Biochemist: A tryptophan sits on one of the helices at this site, with a nanobody positioned against it. The target is a putative pterin-4-alpha-carbinolamine dehydratase from Pseudomonadota.

Its sequence is: MVDTSAEDTIAPPLTLRHCRPRAREAALSAEMIAVLLEELPEWRVEGGVLTRLFAFGDYRETIAFVNASAWISQREDHHPELHVGYNRCQVQYVTHEVGGLSENDFICAAMLDALLARG

The starting nanobody is: EVQLVESGGGLVQPGGSLRLSCAASGFTSRIAITAWFRQAPGKEREGVSGILANVDITYYADSVKGRFTISSDNAKNTVYLQMNSLRPEDTAVYYCARQAYATGMTLGTEYYDYWGKGTLVTVSS

Here is the predicted structure of the unmutated complex.
Amino acid sequence: MVDTSAEDTIAPPLTLRHCRPRAREAALSAEMIAVLLEELPEWRVEGGVLTRLFAFGDYRETIAFVNASAWISQREDHHPELHVGYNRCQVQYVTHEVGGLSENDFICAAMLDALLARG
Amino acid sequence: EVQLVESGGGLVQPGGSLRLSCAASGFTSRIAITAWFRQAPGKEREGVSGILANVDITYYADSVKGRFTISSDNAKNTVYLQMNSLRPEDTAVYYCARQAYATGMTLGTEYYDYWGKGTLVTVSS
Repeated sequence: MVDTSAEDTIAPPLTLRHCRPRAREAALSAEMIAVLLEELPEWRVEGGVLTRLFAFGDYRETIAFVNASAWISQREDHHPELHVGYNRCQVQYVTHEVGGLSENDFICAAMLDALLARG
Repeated sequence: EVQLVESGGGLVQPGGSLRLSCAASGFTSRIAITAWFRQAPGKEREGVSGILANVDITYYADSVKGRFTISSDNAKNTVYLQMNSLRPEDTAVYYCARQAYATGMTLGTEYYDYWGKGTLVTVSS
């Protein structure tokens, strides 16, 4: 009988997970979305899209965020829509291959929050 | 006053290990791309490894992949370079550098605005 470790019964924090292809998987249920949103209090689901508006002091800070976020998107091979203003960036995640939201959306959202976390 | 201070350099035999530290102070931006560069005598400064500290996204020059590991301790505002399996060609002054505006994960020196004074690493028999 294969013994399961404690890690198999406790999922790691979202920022320690990684995105993967989700083809042939179902979108997350409303119940699972609600659980994951508890970890992301500044994010909301609107029209089936996981979104947050990030605000900054000026354009340079806004563009720095956009550039840093691209490292996350490229590493995880999962990309948001970005709507960039001079002092704000609205980020929108969805997983088209499942027709809704997947864990990938929440993993990347958590990583974007971490970019601005105080150490 | 912003400051980057390297430490941990020294003399080591080939195949040995060293751990470099880069302590940052005075920075107000929370988005930190920090990198290690090195310069051997008579050579141009070259990128070694970089990290986006808050999310531990890392990048390495091909010549050091598998031997060097960059990491961060965000509570101490410190970035580390663990150097294993050192070779004579790793001999150089190692510099810590930080981007003022997180332009991207690049090891081009022109993208780094703040630089430490360097720490010498000598790999020799």

How should I read the trials?

Structural biologist: All the structures and binding effects are computed estimates, which only experiments could confirm. Each mutation is compared with the best design so far, called the template. Numbering runs sequentially along each chain, with no antibody scheme, so that tryptophan is the target's Trp71.

Biochemist: The first trial is Ala102Ile in CDR3. The alanine rests against target Ala64, and its backbone hydrogen-bonds to target Asn67. What happens?

Structural biologist: Predicted binding is essentially unchanged, so the template stays. Isoleucine keeps the hydrogen bond and touches the target's Ala64, Asn67 and Ala68, but the wider contact brings no evident gain.

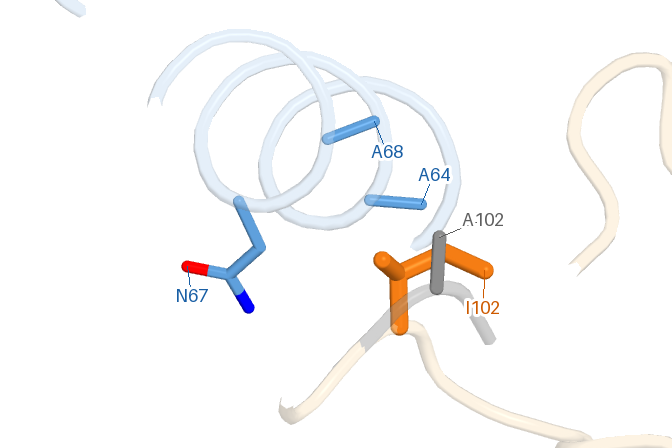
Ala102Ile is shown with the old side chain in gray, the new one in orange, and target Ala64, Asn67 and Ala68 in blue. Only one of the repeated predictions is pictured each time, with dashes for its possible hydrogen bonds; the text counts only contacts that most of the models share.

Biochemist: In CDR2, Ile57 lies against the target's Trp71, Ile72 and Arg75. What about Ile57Phe?

Structural biologist: It is predicted to be neutral and isn't kept. The ring meets Trp71 and Arg75 but misses Ile72, and binder Tyr101 loses its hydrogen bond to target Arg60. The larger aromatic surface may offset those losses.

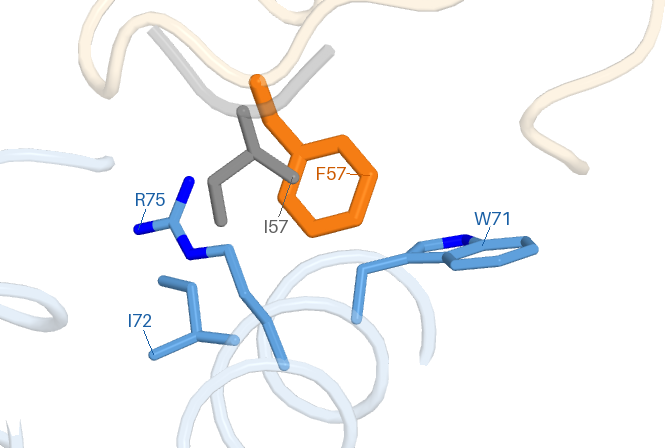
Ile57Phe appears with target Trp71, Ile72 and Arg75.

Biochemist: Ile33 in CDR1 makes no consistent contact with the target. How does Ile33Asp fare?

Structural biologist: Predicted binding is reduced, and the nanobody can no longer be placed reliably on the target. A charge in place of a hydrophobic side chain may be costly to bury, or may disturb the neighboring loops.

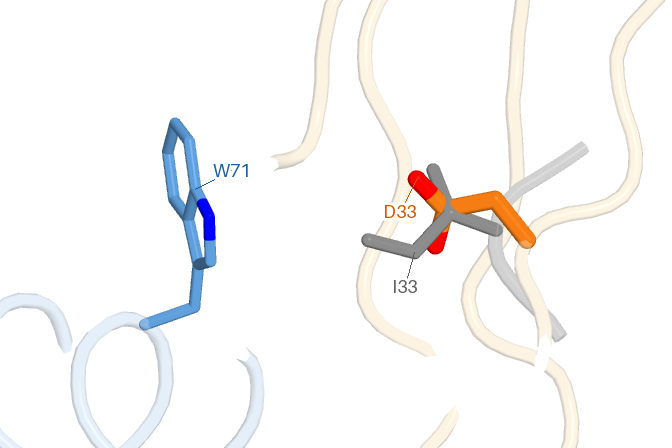
Ile33Asp is drawn with target Trp71.

Biochemist: Ile51 in CDR2 also lacks a regular partner on the target. What does Ile51Tyr do?

Structural biologist: The mutation is predicted to be harmless, with no gain to carry forward. Tyrosine finds no partner either. Binder Arg30 is no longer close to the similarly charged target Arg118, but that separation has no apparent net effect.

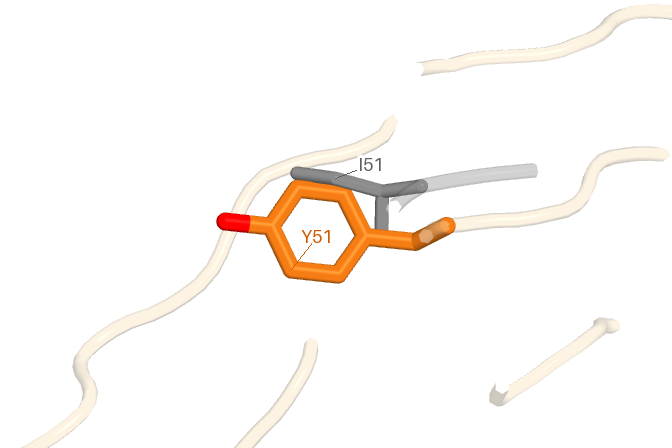
Ile51Tyr is shown with no target residue near enough to draw.

Biochemist: Back at Ile33, with its lack of consistent contacts, what comes of Ile33Val?

Structural biologist: Predicted binding is greatly improved, and this becomes the template. Valine shows no consistent target contact here either, so direct contacts don't explain the gain. Perhaps removing one carbon while staying hydrophobic lets the surrounding loops settle better.

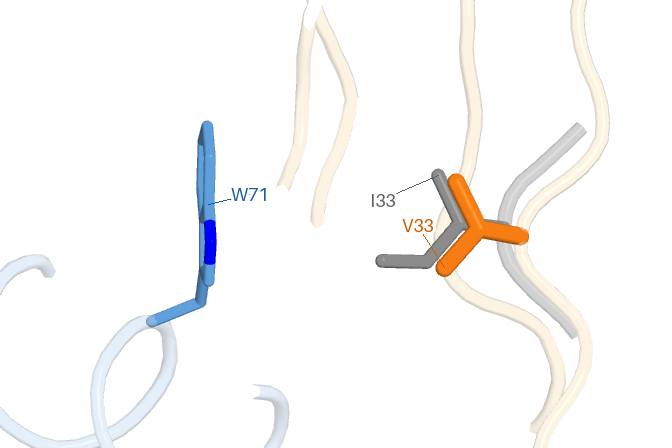
Ile33Val appears alongside target Trp71.

Biochemist: In this template, Arg30 of CDR1 only grazes the target's Ala55, Phe56, Leu115 and Leu116. What about Arg30Val?

Structural biologist: That is predicted to be neutral, and arginine stays. Valine sits against target Leu116 and Arg118. Since such different side chains fare alike, the positive charge seems dispensable.

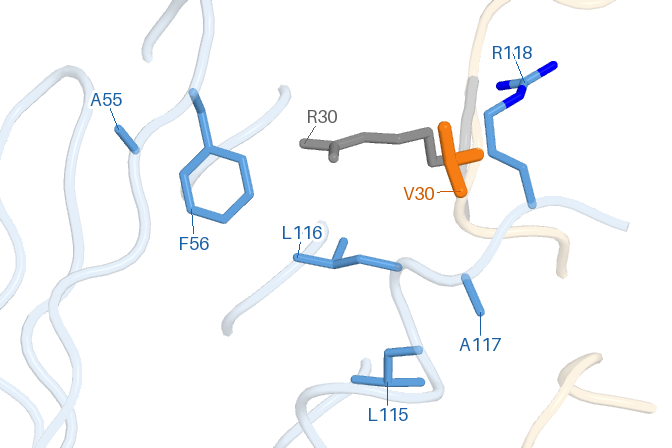
Arg30Val is shown with target Ala55, Phe56 and Leu115 through Arg118.

Biochemist: Binder Ala102 still hydrogen-bonds through its backbone to target Asn67. How does Ala102Leu compare?

Structural biologist: It is expected to be a much weaker binder, with no dependable bound arrangement. Space beside this helix is probably limited. Isoleucine is tolerated in the starting design, so side-chain shape or the changed template may matter too.

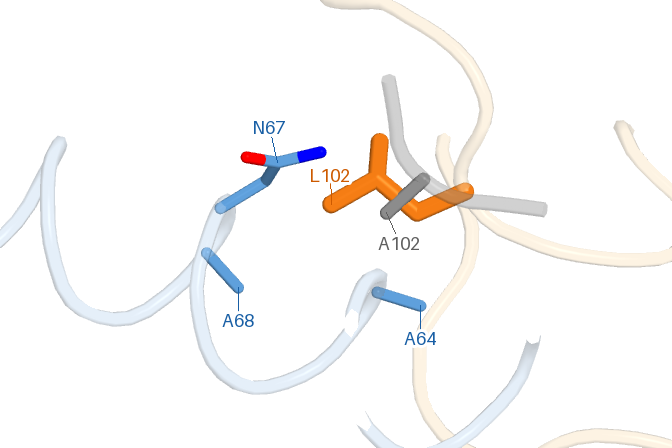
Ala102Leu is drawn with target Ala64, Asn67 and Ala68.

Biochemist: Asn54 in CDR2 hydrogen-bonds to the backbone of target Ala114, Leu115 and Ala117, and leans on Leu115. What follows from Asn54Val?

Structural biologist: The mutation is predicted to be harmful. Valine touches Ala114 but makes none of those bonds. Binder Val55 loses contact with Ala114, while binder Ala102 gains contact with target Trp71. The amide probably suits this spot because the end of a helix leaves backbone groups free for hydrogen bonding.

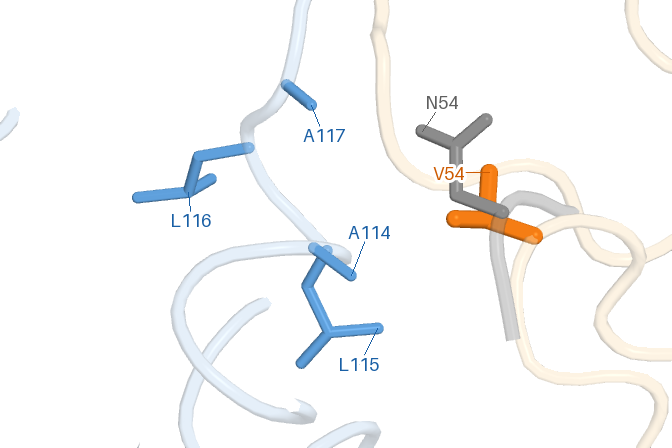
Asn54Val appears with target Ala114, Leu115, Leu116 and Ala117.

Biochemist: Nearby in CDR2, Asp56 just brushes target Arg75. And Asp56Tyr?

Structural biologist: Predicted binding is reduced. Tyrosine also only brushes Arg75. Binder Arg30 picks up target Leu116, but binder Leu52 loses target Ala68. The cost may come from removing a negative charge near the arginine, or from shifting the loop.

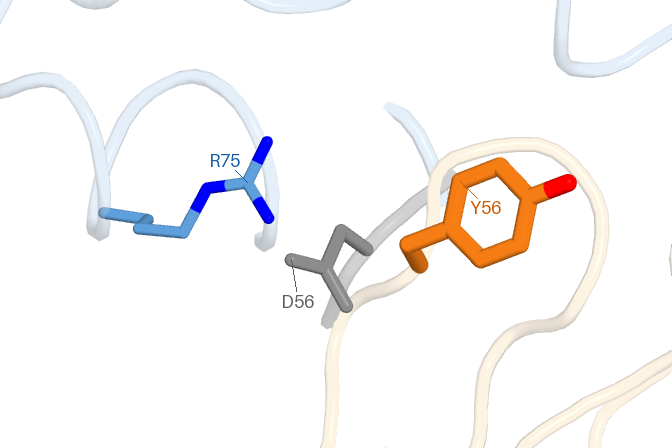
Asp56Tyr is shown beside target Arg75.

Biochemist: Asn54Ile again replaces the binder's amide that bonds to the backbone around target Leu115. What is the result?

Structural biologist: It is predicted to be strongly deleterious, and the complex has no convincing geometry. Like valine, isoleucine cannot make side-chain hydrogen bonds, and its extra bulk may also crowd the helix end.

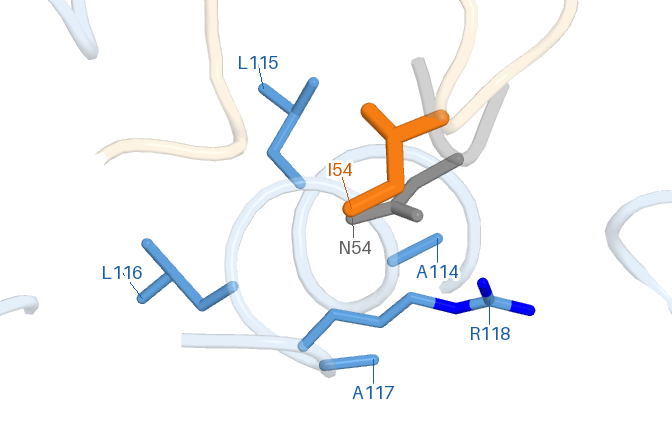
Asn54Ile is drawn with target residues Ala114 through Arg118.

Biochemist: Now Ala102Ile comes up on the Val33 template, where the alanine's contact is its backbone bond to target Asn67. How does it do?

Structural biologist: This time predicted binding is reduced. Isoleucine keeps that bond and meets target Ala64, Asn67 and Ala68 as before, so those contacts don't explain the difference. The Val33 template may sit in a way that leaves less room, which would also fit the leucine result.

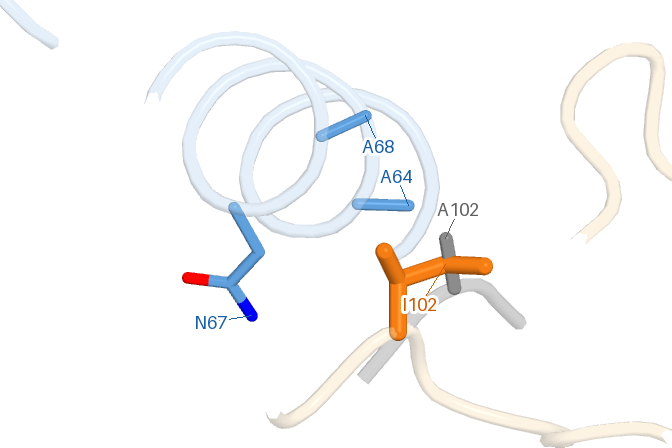
Ala102Ile appears with target Ala64, Asn67 and Ala68.

Biochemist: Next along CDR3, Thr103 makes only glancing contact with target Asn67. What does Thr103Gly give?

Structural biologist: We would expect a weaker binder. Glycine retains the glancing contact, and binder Arg30 gains target Leu116, so the contacts offer no clear cause. Glycine may make the loop more flexible and costlier to order.

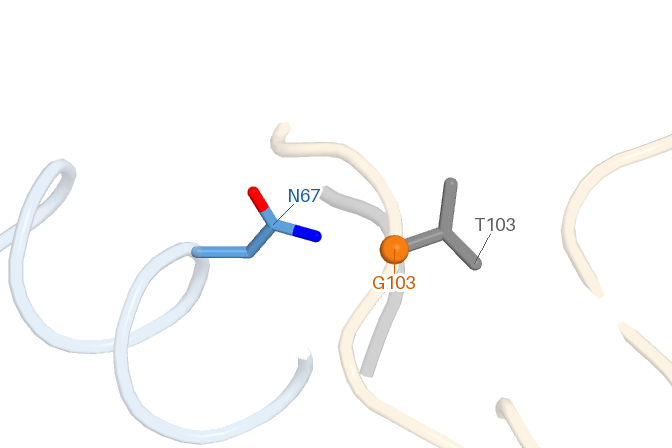
Thr103Gly is shown with target Asn67.

Biochemist: And Thr103Glu, replacing that same threonine at the edge of target Asn67?

Structural biologist: Predicted binding is about unchanged, so threonine stays. Glutamate skims target Arg60 and Asn67, and binder Arg30 again reaches target Leu116. No salt bridge appears. Taken with glycine, this suggests that having a side chain here matters more than its charge.

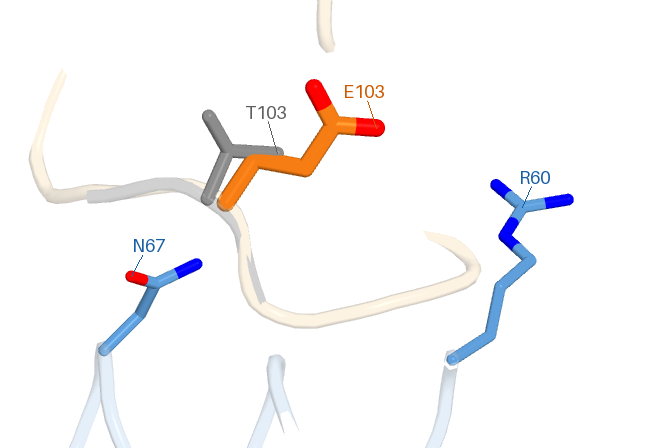
Thr103Glu is drawn with target Arg60 and Asn67.

Biochemist: Leu52 in CDR2 nestles against the target's Ala68 and Leu115. What happens with Leu52Tyr?

Structural biologist: It is predicted to be very harmful, leaving no trustworthy placement of the nanobody. Leucine spans two nonpolar helical residues, and a longer, rigid ring with a hydroxyl probably fits that space poorly.

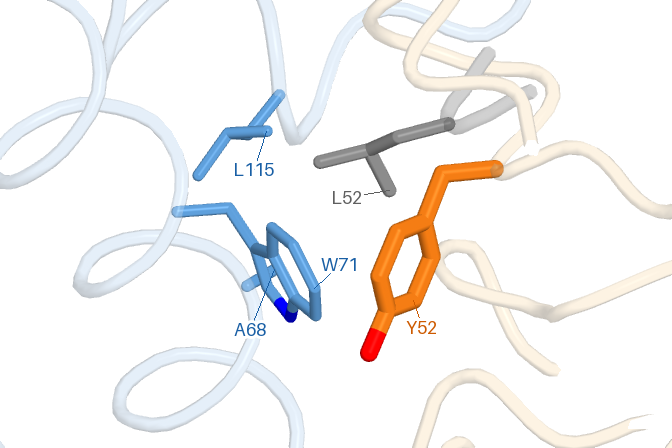
Leu52Tyr appears with target Ala68, Trp71 and Leu115.

Biochemist: Ile31 in CDR1 contacts the target's Phe65, Ala68 and Leu116. How about Ile31Tyr?

Structural biologist: Predicted binding is sharply reduced, and the bound arrangement is too uncertain to describe new contacts. My inference is that this hydrophobic patch accommodates a compact aliphatic group but lacks room for tyrosine.

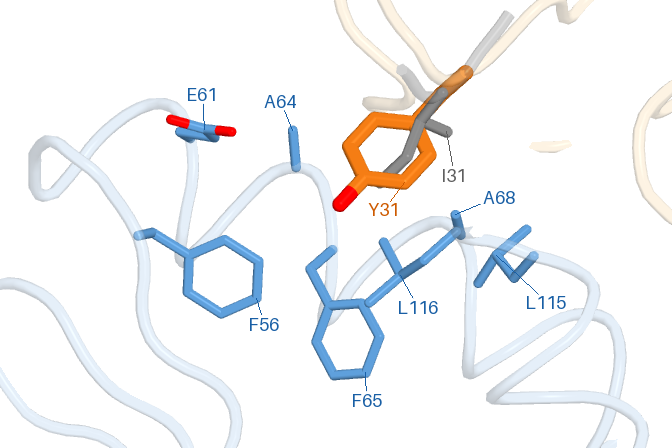
Ile31Tyr is shown among target residues including Phe65, Ala68 and Leu116.

Biochemist: What about Asn54Arg, at the binder position that hydrogen-bonds to the backbone of target Ala114, Leu115 and Ala117?

Structural biologist: That mutation is predicted to be deleterious. Arginine touches Ala114 and bonds to the backbone of Ala117, but the other bonds are gone. All three replacements suggest that a short polar side chain best matches this stretch of backbone.

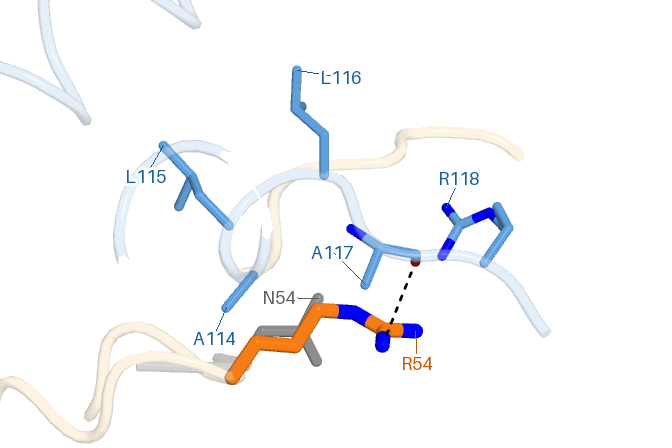
Asn54Arg is drawn with target residues Ala114 through Arg118.

Biochemist: Gly104 in CDR3 lightly touches target Trp71. What does Gly104Ala do?

Structural biologist: It is predicted to be beneficial and joins Val33 in the template. Alanine itself still only skims Trp71, but binder Ala102 now rests on that ring, and binder Arg30 on target Leu116. Binder Asn54 loses both its hydrogen bond and its packing with target Leu115. The gained contacts also occur in less favorable variants, so the benefit may instead come from the methyl group restraining the loop.

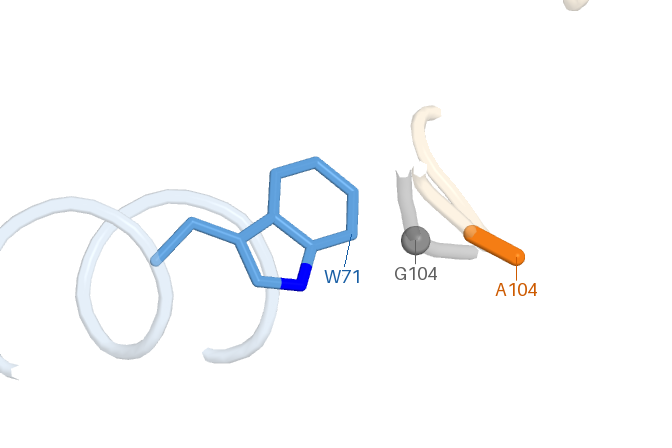
Gly104Ala appears beside target Trp71.

Biochemist: Tyr101 in CDR3 lies against target Arg60. How does Tyr101Met turn out?

Structural biologist: The variant is expected to be a far weaker binder, so tyrosine stays. Methionine still contacts Arg60, and binder Asn54 even regains its bond to target Leu115, so the contacts alone don't account for it. An aromatic face may offer arginine a cation–pi interaction that methionine cannot, or may support the loop.

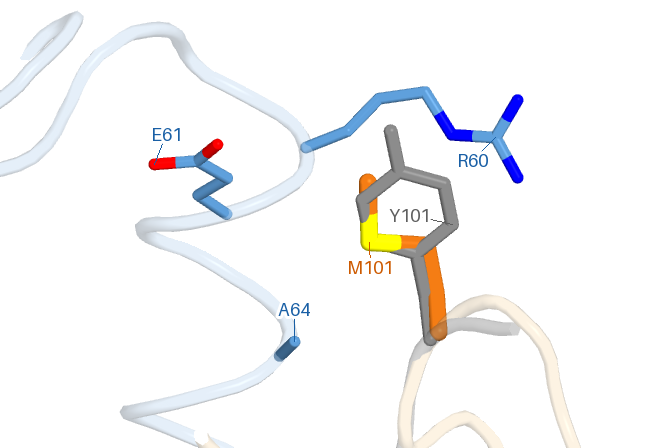
Tyr101Met is shown with target Arg60, Glu61 and Ala64.

Biochemist: Which design comes out best overall?

Structural biologist: The one carrying Ile33Val and Gly104Ala. Its predicted binding is greatly improved over the start, with moderate confidence in the modelled interface.

Its sequence is: EVQLVESGGGLVQPGGSLRLSCAASGFTSRIAVTAWFRQAPGKEREGVSGILANVDITYYADSVKGRFTISSDNAKNTVYLQMNSLRPEDTAVYYCARQAYATAMTLGTEYYDYWGKGTLVTVSS

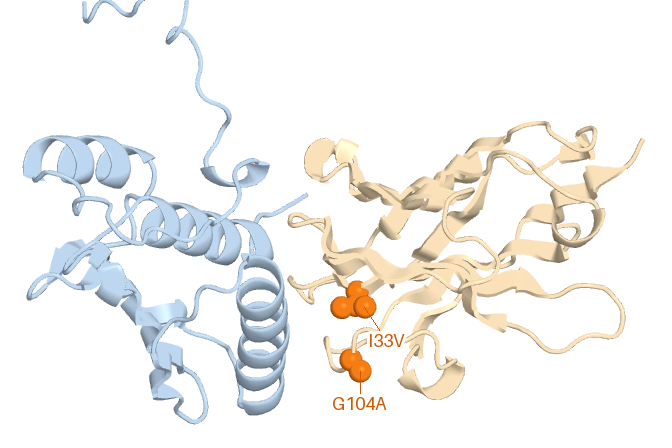
The whole final complex is shown with the target in pale blue, the binder in pale orange, and the side chains changed by Ile33Val and Gly104Ala as orange spheres.

Biochemist: So what does this target want from a binder?

Structural biologist: The predictions favor a close hydrophobic fit around target Trp71, which in the final model is met by the binder's Val33, Leu52, Ile57, Ala102 and Met105. Aliphatic side chains cover the neighboring surface: binder Ile31 against target Phe65 and Leu116, binder Leu52 against target Ala68 and Leu115, and binder Val55 against target Ile72, Met111 and Leu115.

Around that patch, they favor the binder's short Asn54 amide, which in the final model bonds to the backbone of target Ala114, and its aromatic Tyr101 beside target Arg60. The binder's backbone adds hydrogen bonds from Ala102 to target Asn67, and from Val55 and Asp56 to target Arg75. Small adjustments give the predicted gains, with valine preferred at binder position 33 and alanine at 104.

On the binder, the predictions argue against tyrosine at 31, 52 or 56, aspartate at 33, bulkier aliphatic residues at 102, glycine at 103, methionine at 101, and hydrophobic or long replacements for Asn54. Positions 30, 51 and 57 tolerate the mutations tried, as does 103 with glutamate, but none of those improves predicted binding.